Biochemist: The target is RuvC from Chlamydiota, a nuclease that resolves Holliday junctions, and the binder is a 75-residue minibinder.

The target sequence is: MESKKGKIYLGIDPGTRVTGYGLVSFENNSYSALDYGCVRPPPALPLPDRYLILFDSVSSIIERFKPDAMAIETQFVSKNCGSALKLGMARGAIMVAARKLNIPLFEYSPTEAKKGIVGHGSASKEQVQKMVMHFLNLSEMPKPLDASDALSLALCAGLRAQHF

The starting design is: MSEYELTVEEAREIAGGDIDLFFYIESSSGWLKVLLINPETGERVTVTNDGDLDDPENREAFLALVEAAVEELRR

Where do they meet?

Structural biologist: The binder's first strand pairs with the target strand running from D35 to R40. Binder side chains also reach target P42 in the following loop and a helical face from D49 to F65. These structures, and every gain, loss or lack of change, are computational estimates rather than measurements.

Biochemist: Call the best design so far the template. What do F23D and Y24D do to it?

Structural biologist: Both sit in the first strand. F23 only grazes target R40, while Y24 pairs with the R40 backbone and rests against target I53. The mutant is predicted to destabilize the complex greatly. D24 keeps the pairing and hydrogen-bonds to target S57, but leaves I53. A carboxylate probably suits that nonpolar patch poorly, though F23D may contribute.

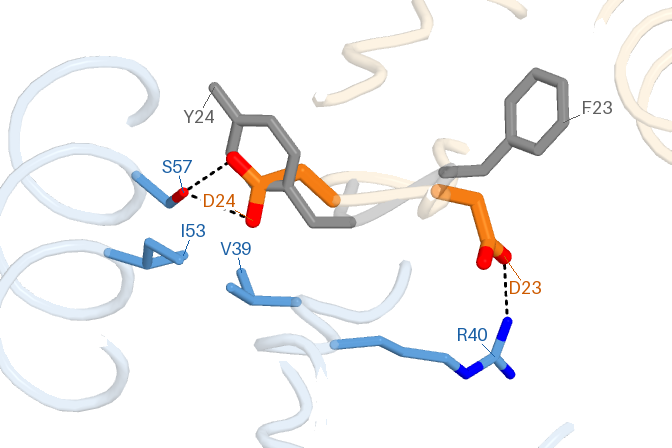
Y24D and F23D near target R40, I53 and S57, with old side chains gray, new ones orange and target residues blue. Throughout, dashed lines are the polar contacts of just the one model drawn; a bond that most other predictions lack is treated as absent in the text.

Biochemist: What about Y24I with I25L?

Structural biologist: Y24 lies against target I53, and I25 against target S57. This mutant is a better predicted binder and becomes the template. I24 keeps the backbone pairing and touches target P42 as well as I53, while L25 reaches target Y21, V39 and I61. Binder I37 also gains contact with target L45. The new aliphatic side chains seem to fit this hydrophobic surface better, but neither can take the credit alone.

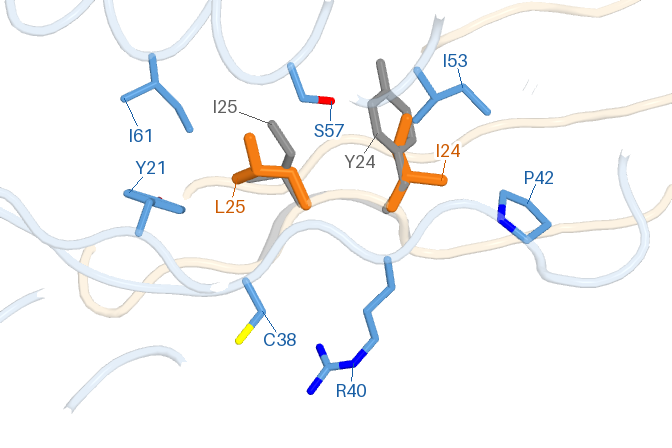
Y24I and I25L among target Y21, P42, I53, S57 and I61.

Biochemist: And E26D with R44H?

Structural biologist: E26 pairs with the backbone of target C38 and forms a salt bridge with target R40. R44, in the third strand, bridges to target D49. The mutant comes out far behind in the prediction, with no reliable placement on the target. A shorter acid and a mostly neutral histidine might compromise those bridges, but that is conjecture.

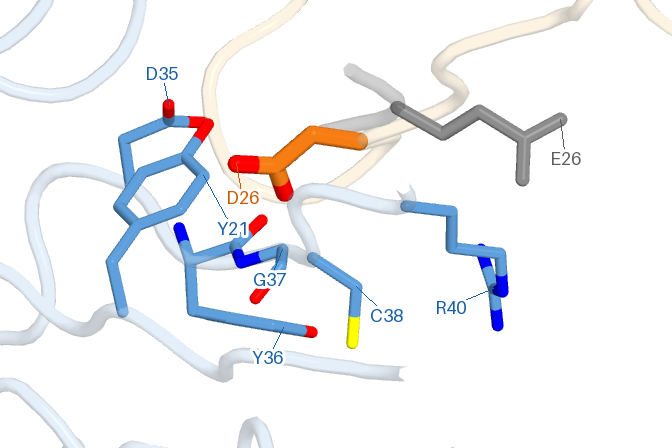
E26D, with the mutant laid onto the template's pose, near target C38 and R40.

Biochemist: Suppose E26D comes with S28N instead?

Structural biologist: E26 has those same partners, and S28, in the loop after the first strand, hydrogen-bonds to target D35 and the backbone of target Y36. The pair is expected to hurt badly. No trustworthy binding geometry emerges, so contacts cannot tell us which mutation matters.

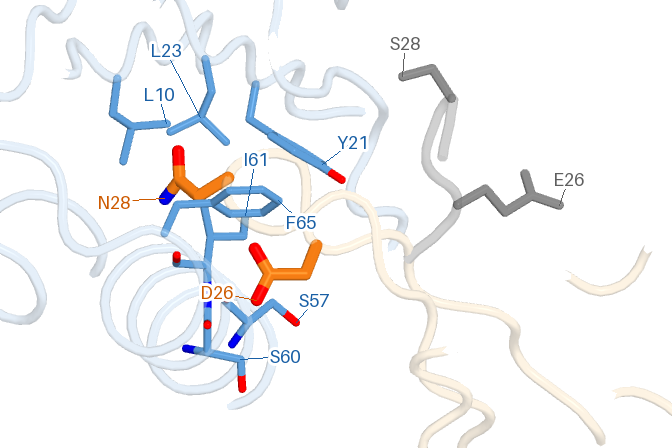
E26D and S28N, with the mutant laid onto the template's pose, shown with target Y21, S57, I61 and F65.

Biochemist: How do I24E and K33Y fare?

Structural biologist: I24 sits against target P42 and I53, and K33, in the second strand, hydrogen-bonds to target S60. These mutations are predicted to weaken binding sharply, leaving the binder's position uncertain. As with aspartate, I suspect a charge at 24 is unwelcome, although the tyrosine could also be responsible.

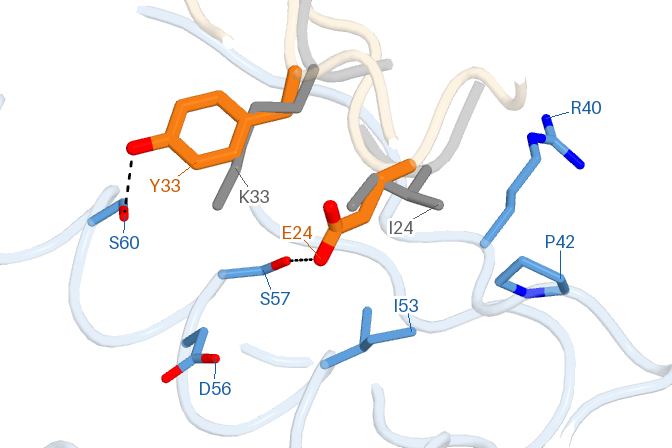
I24E and K33Y with target P42, I53 and S60.

Biochemist: What happens with E26K and L35V?

Structural biologist: E26 bridges to target R40, and L35, in the second strand, touches target P42. This is a poorer predicted binder. V35 still touches P42 and K26 keeps the backbone pairing, but the salt bridge goes, as does the bond from binder K33 to target S60. Binder D50 gains a bridge to target R64. Placing lysine near arginine may be part of the cost.

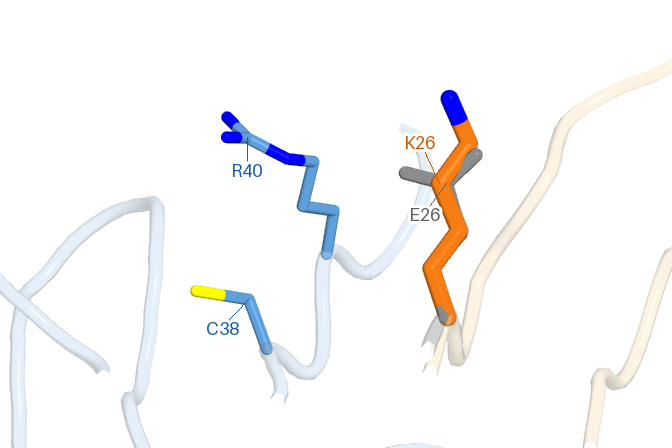
E26K beside target C38 and R40.

Biochemist: And F22P together with E26D?

Structural biologist: F22, in the first strand, leans on target P42, while E26 engages target C38 and R40. The prediction puts this mutant far behind. Both new residues keep those contacts, and only the contact of binder I37 with target L45 disappears, so the interface explains little. Proline lacks a backbone NH and may strain the strand.

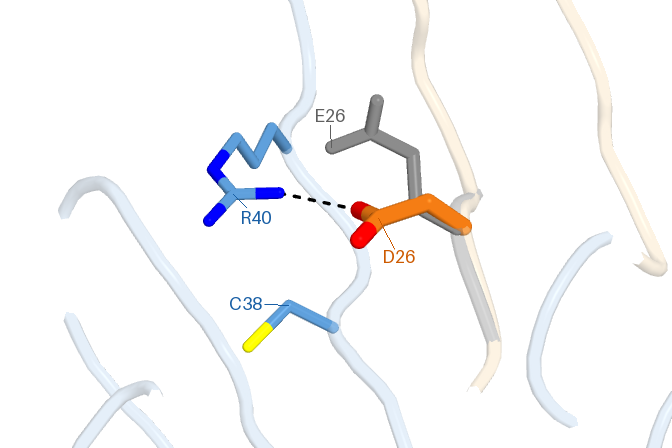
E26D beside target C38 and R40.

Biochemist: What of E26W and K33L?

Structural biologist: E26 holds target C38 and R40, and K33 bonds to target S60. The combination is predicted to destabilize the complex. W26 merely brushes target G37 and C38, without the backbone pairing, and L33 hardly reaches target S57. Binder L35 also leaves target P42. The bulky indole may keep the strands from lying together.

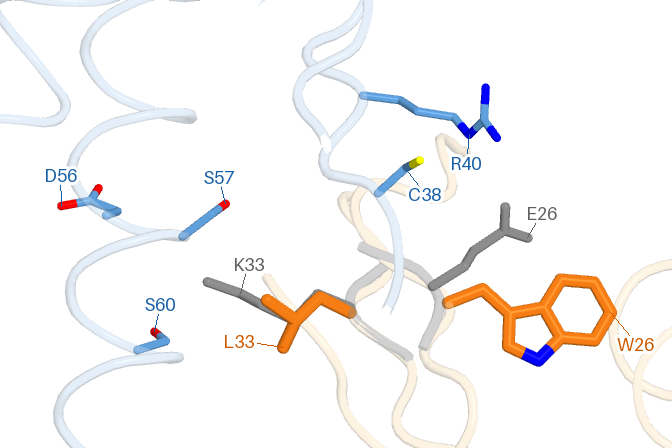
E26W and K33L with target C38, R40, S57 and S60.

Biochemist: How about L25I and S28T?

Structural biologist: L25 contacts target Y21, V39 and I61, and S28 bonds to target D35 and Y36. These changes are expected to hurt. T28 preserves the serine's bonds, whereas I25 keeps Y21 but trades V39 and I61 for target S57. Leucine, which branches farther from the backbone, may fit better, though the threonine's effect is not separable.

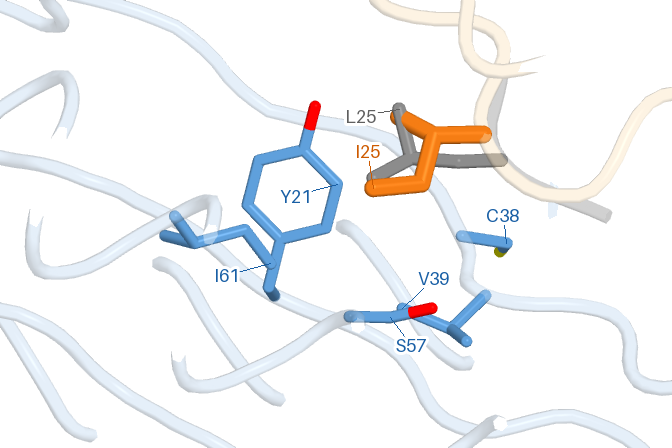
L25I among target Y21, V39, S57 and I61.

Biochemist: What do F22Y and N49Q do?

Structural biologist: F22 touches target P42, and N49, in the third strand, has no consistent target partner. The pair is predicted to strengthen binding, and this mutant becomes the template. Y22 still lies against P42, Q49 likewise has no lasting contact, and binder D50 gains a salt bridge to target R64. That bridge may help, but it also appears in the E26K and L35V mutant, so it is no clear explanation.

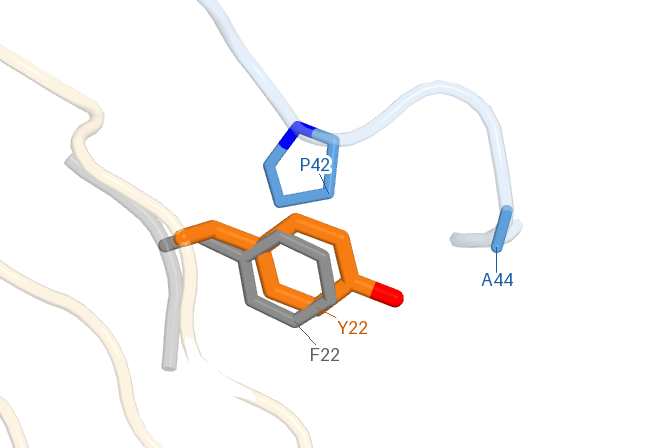
F22Y beside target P42 and A44.

Biochemist: And S28P with L32A?

Structural biologist: S28 hydrogen-bonds to target D35 and Y36, while L32, in the second strand, makes no persistent target contact. The mutant comes out behind in the prediction. P28 touches Y36 without the serine's bonds, and binder S29 loses its backbone bond to D35, although binder S27 gains a bond to Y36. Proline offers neither hydroxyl nor NH, a plausible cause, but L32A could also affect the fold.

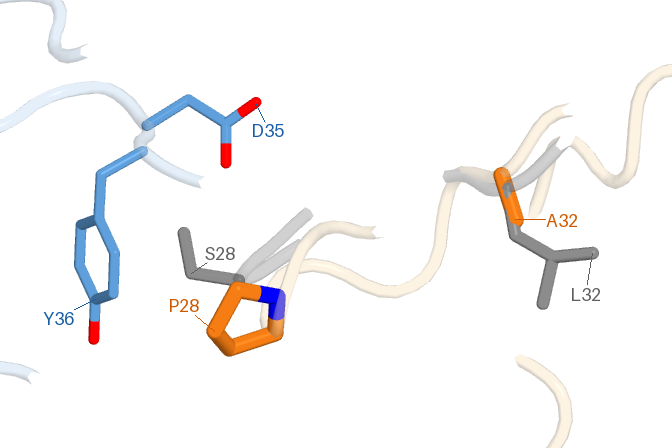
S28P and L32A with target D35 and Y36.

Biochemist: What about K33L and T46I?

Structural biologist: K33 bonds to target S60, and T46, in the third strand, has no regular partner on the target. The result is a poorer predicted binder. L33 settles against target S57, I46 skims target D56, and binder E26 loses its bridge to target R40. Polar contacts give way to nonpolar ones, but whether that causes the decline is unclear.

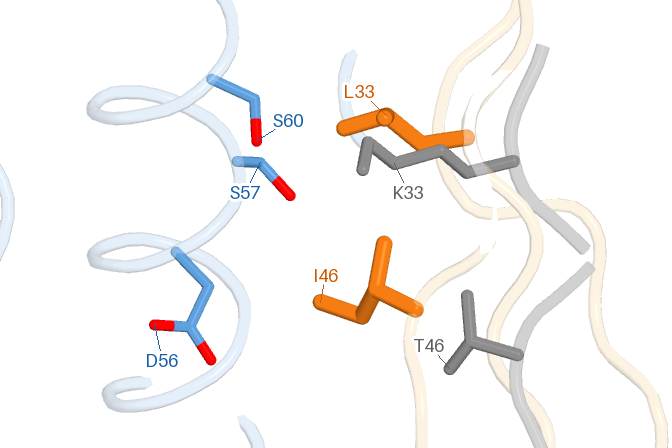
K33L and T46I near target D56, S57 and S60.

Biochemist: How does Y22L with L25I compare?

Structural biologist: In this template, Y22 touches target P42, and L25 touches target V39 and I61. The mutations are predicted to weaken binding. Those contacts survive, and I25 adds target Y21, but binder E26 loses both its pairing with target C38 and its bridge to target R40. Both mutants restoring I25 fall behind, which hints that its shape seats the strand less well.

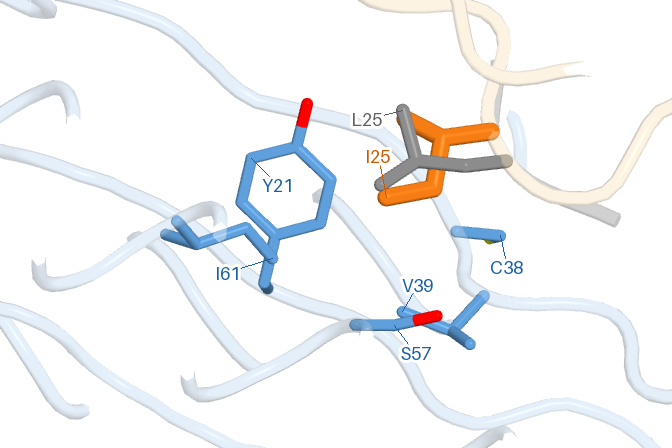
L25I with target Y21, C38, V39 and I61.

Biochemist: And E26K with W31K?

Structural biologist: E26 engages target C38 and R40, while W31, in the second strand, spreads across target S60, I61, R64 and F65. This pair is expected to hurt severely. K26 loses the pairing and the bridge. K31 bonds to S60 but puts positive charge near R64, and binder L25 leaves target V39 and I61. Charge repulsion and lost hydrophobic cover probably combine.

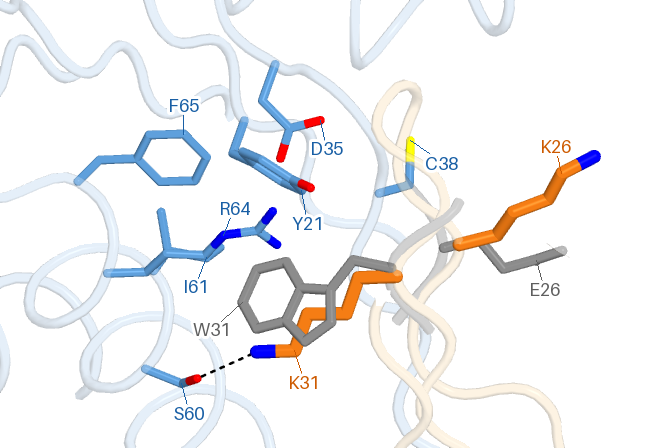
W31K and E26K with target C38, S60, I61, R64 and F65.

Biochemist: What happens with E26I and K33I?

Structural biologist: The E26 side chain bridges to target R40, and K33 bonds to target S60. The mutant comes out about level in the prediction, so the template stays. Both side-chain interactions vanish, yet I26 keeps the backbone pairing with target C38. Apparently neither is indispensable, and isoleucine's preference for strands may compensate.

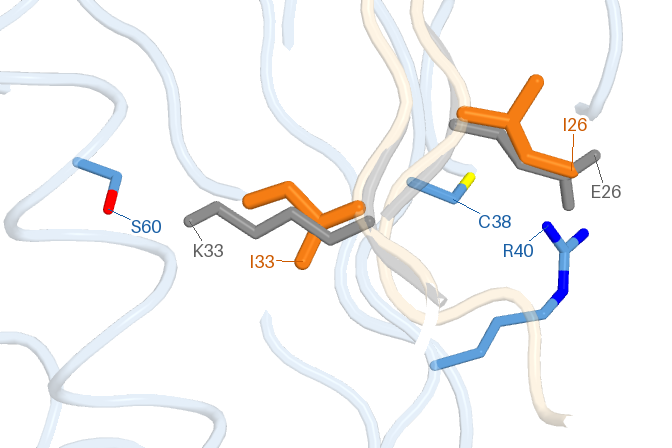
E26I and K33I with target C38, R40 and S60.

Biochemist: How about I24W and E26T?

Structural biologist: I24 nestles against target R40, P42 and I53, and E26 bridges to R40. This is a much poorer predicted binder. The strands still pair, W24 touches P42 and I53, and T26 hydrogen-bonds to R40. However, binder L25 loses target V39 and I61. Tryptophan may be too large here and displace its neighbor, though T26 may share the blame.

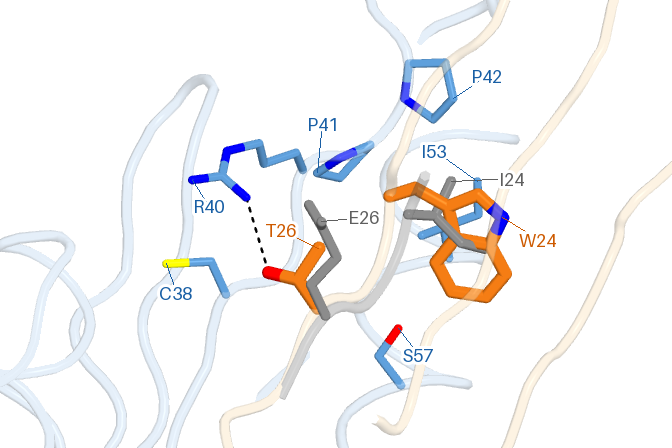
I24W and E26T with target C38, R40, P42 and I53.

Biochemist: What do W31I and I37Y do?

Structural biologist: W31 covers target S60, I61, R64 and F65, and I37, also in the second strand, touches target L45. They are predicted to destabilize the complex substantially. Y37 retains L45, but I31 reaches only R64 and F65, and binder L35 leaves target P42. Isoleucine probably cannot cover the helix as an indole does, although I37Y may also matter.

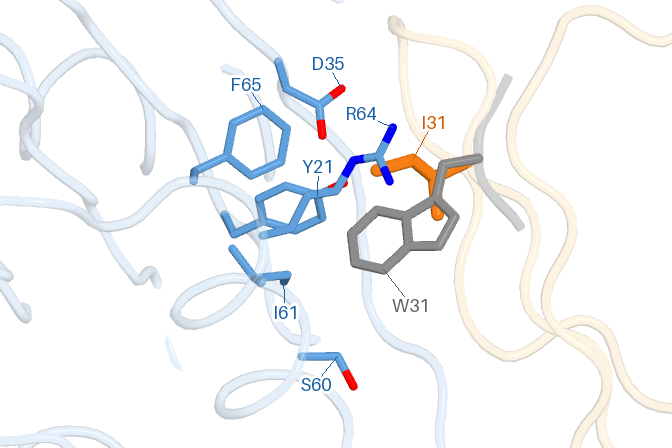
W31I with target S60, I61, R64 and F65.

Biochemist: And L25R with D50L?

Structural biologist: L25 lies against target V39 and I61, and D50, in a loop, bridges to target R64. The mutant falls far behind in the prediction and has no dependable docked arrangement. Arginine would bring charge into a hydrophobic patch, and leucine cannot form the bridge, so either could contribute.

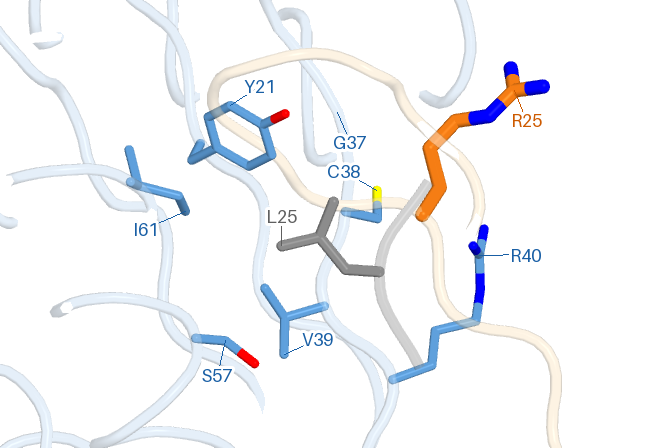
L25R, with the mutant laid onto the template's pose, near target Y21, V39 and I61.

Biochemist: Which design is best overall?

Structural biologist: The template carrying F22Y, Y24I, I25L and N49Q. It is a far better predicted binder than the starting design, and its interface is modelled with confidence.

Its sequence is: MSEYELTVEEAREIAGGDIDLYFILESSSGWLKVLLINPETGERVTVTQDGDLDDPENREAFLALVEAAVEELRR

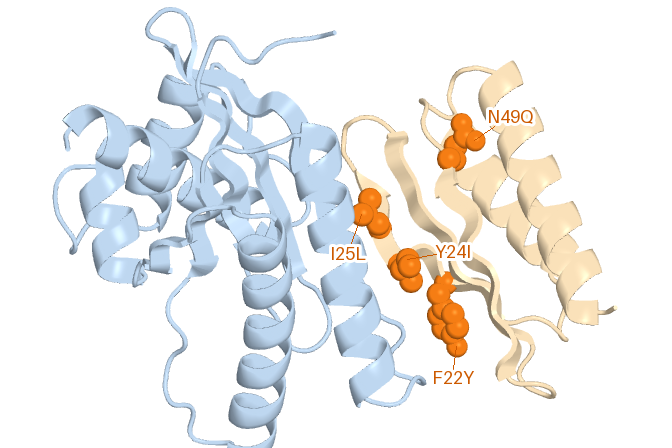
The final complex, with the target pale blue, the binder pale orange and side chains that differ from the start as orange spheres.

Biochemist: So what does this target want from a binder?

Structural biologist: The mutations come in pairs, so preferences at single positions are inferences. The predictions favor backbone pairing from binder positions 24, 26 and 28 to target R40, C38 and Y36, with hydrophobic side chains around it. That means an aromatic ring at 22 on target P42, isoleucine at 24 against target P42 and I53, leucine at 25 against target V39 and I61, and tryptophan at 31 across the helix. Binder L35 and I37 extend that cover over target P42 and L45.

They also favor serine at 28, bonding to target D35 and Y36. Binder E26, R44 and D50 complement the charges of target R40, D49 and R64, although isoleucines at 26 and 33 together do about as well as glutamate and lysine.

The predictions disfavor designs with charge at 24, 25 or 31, tryptophan at 24 or 26, aspartate or lysine at 26, a smaller side chain at 31, or proline at 22 or 28.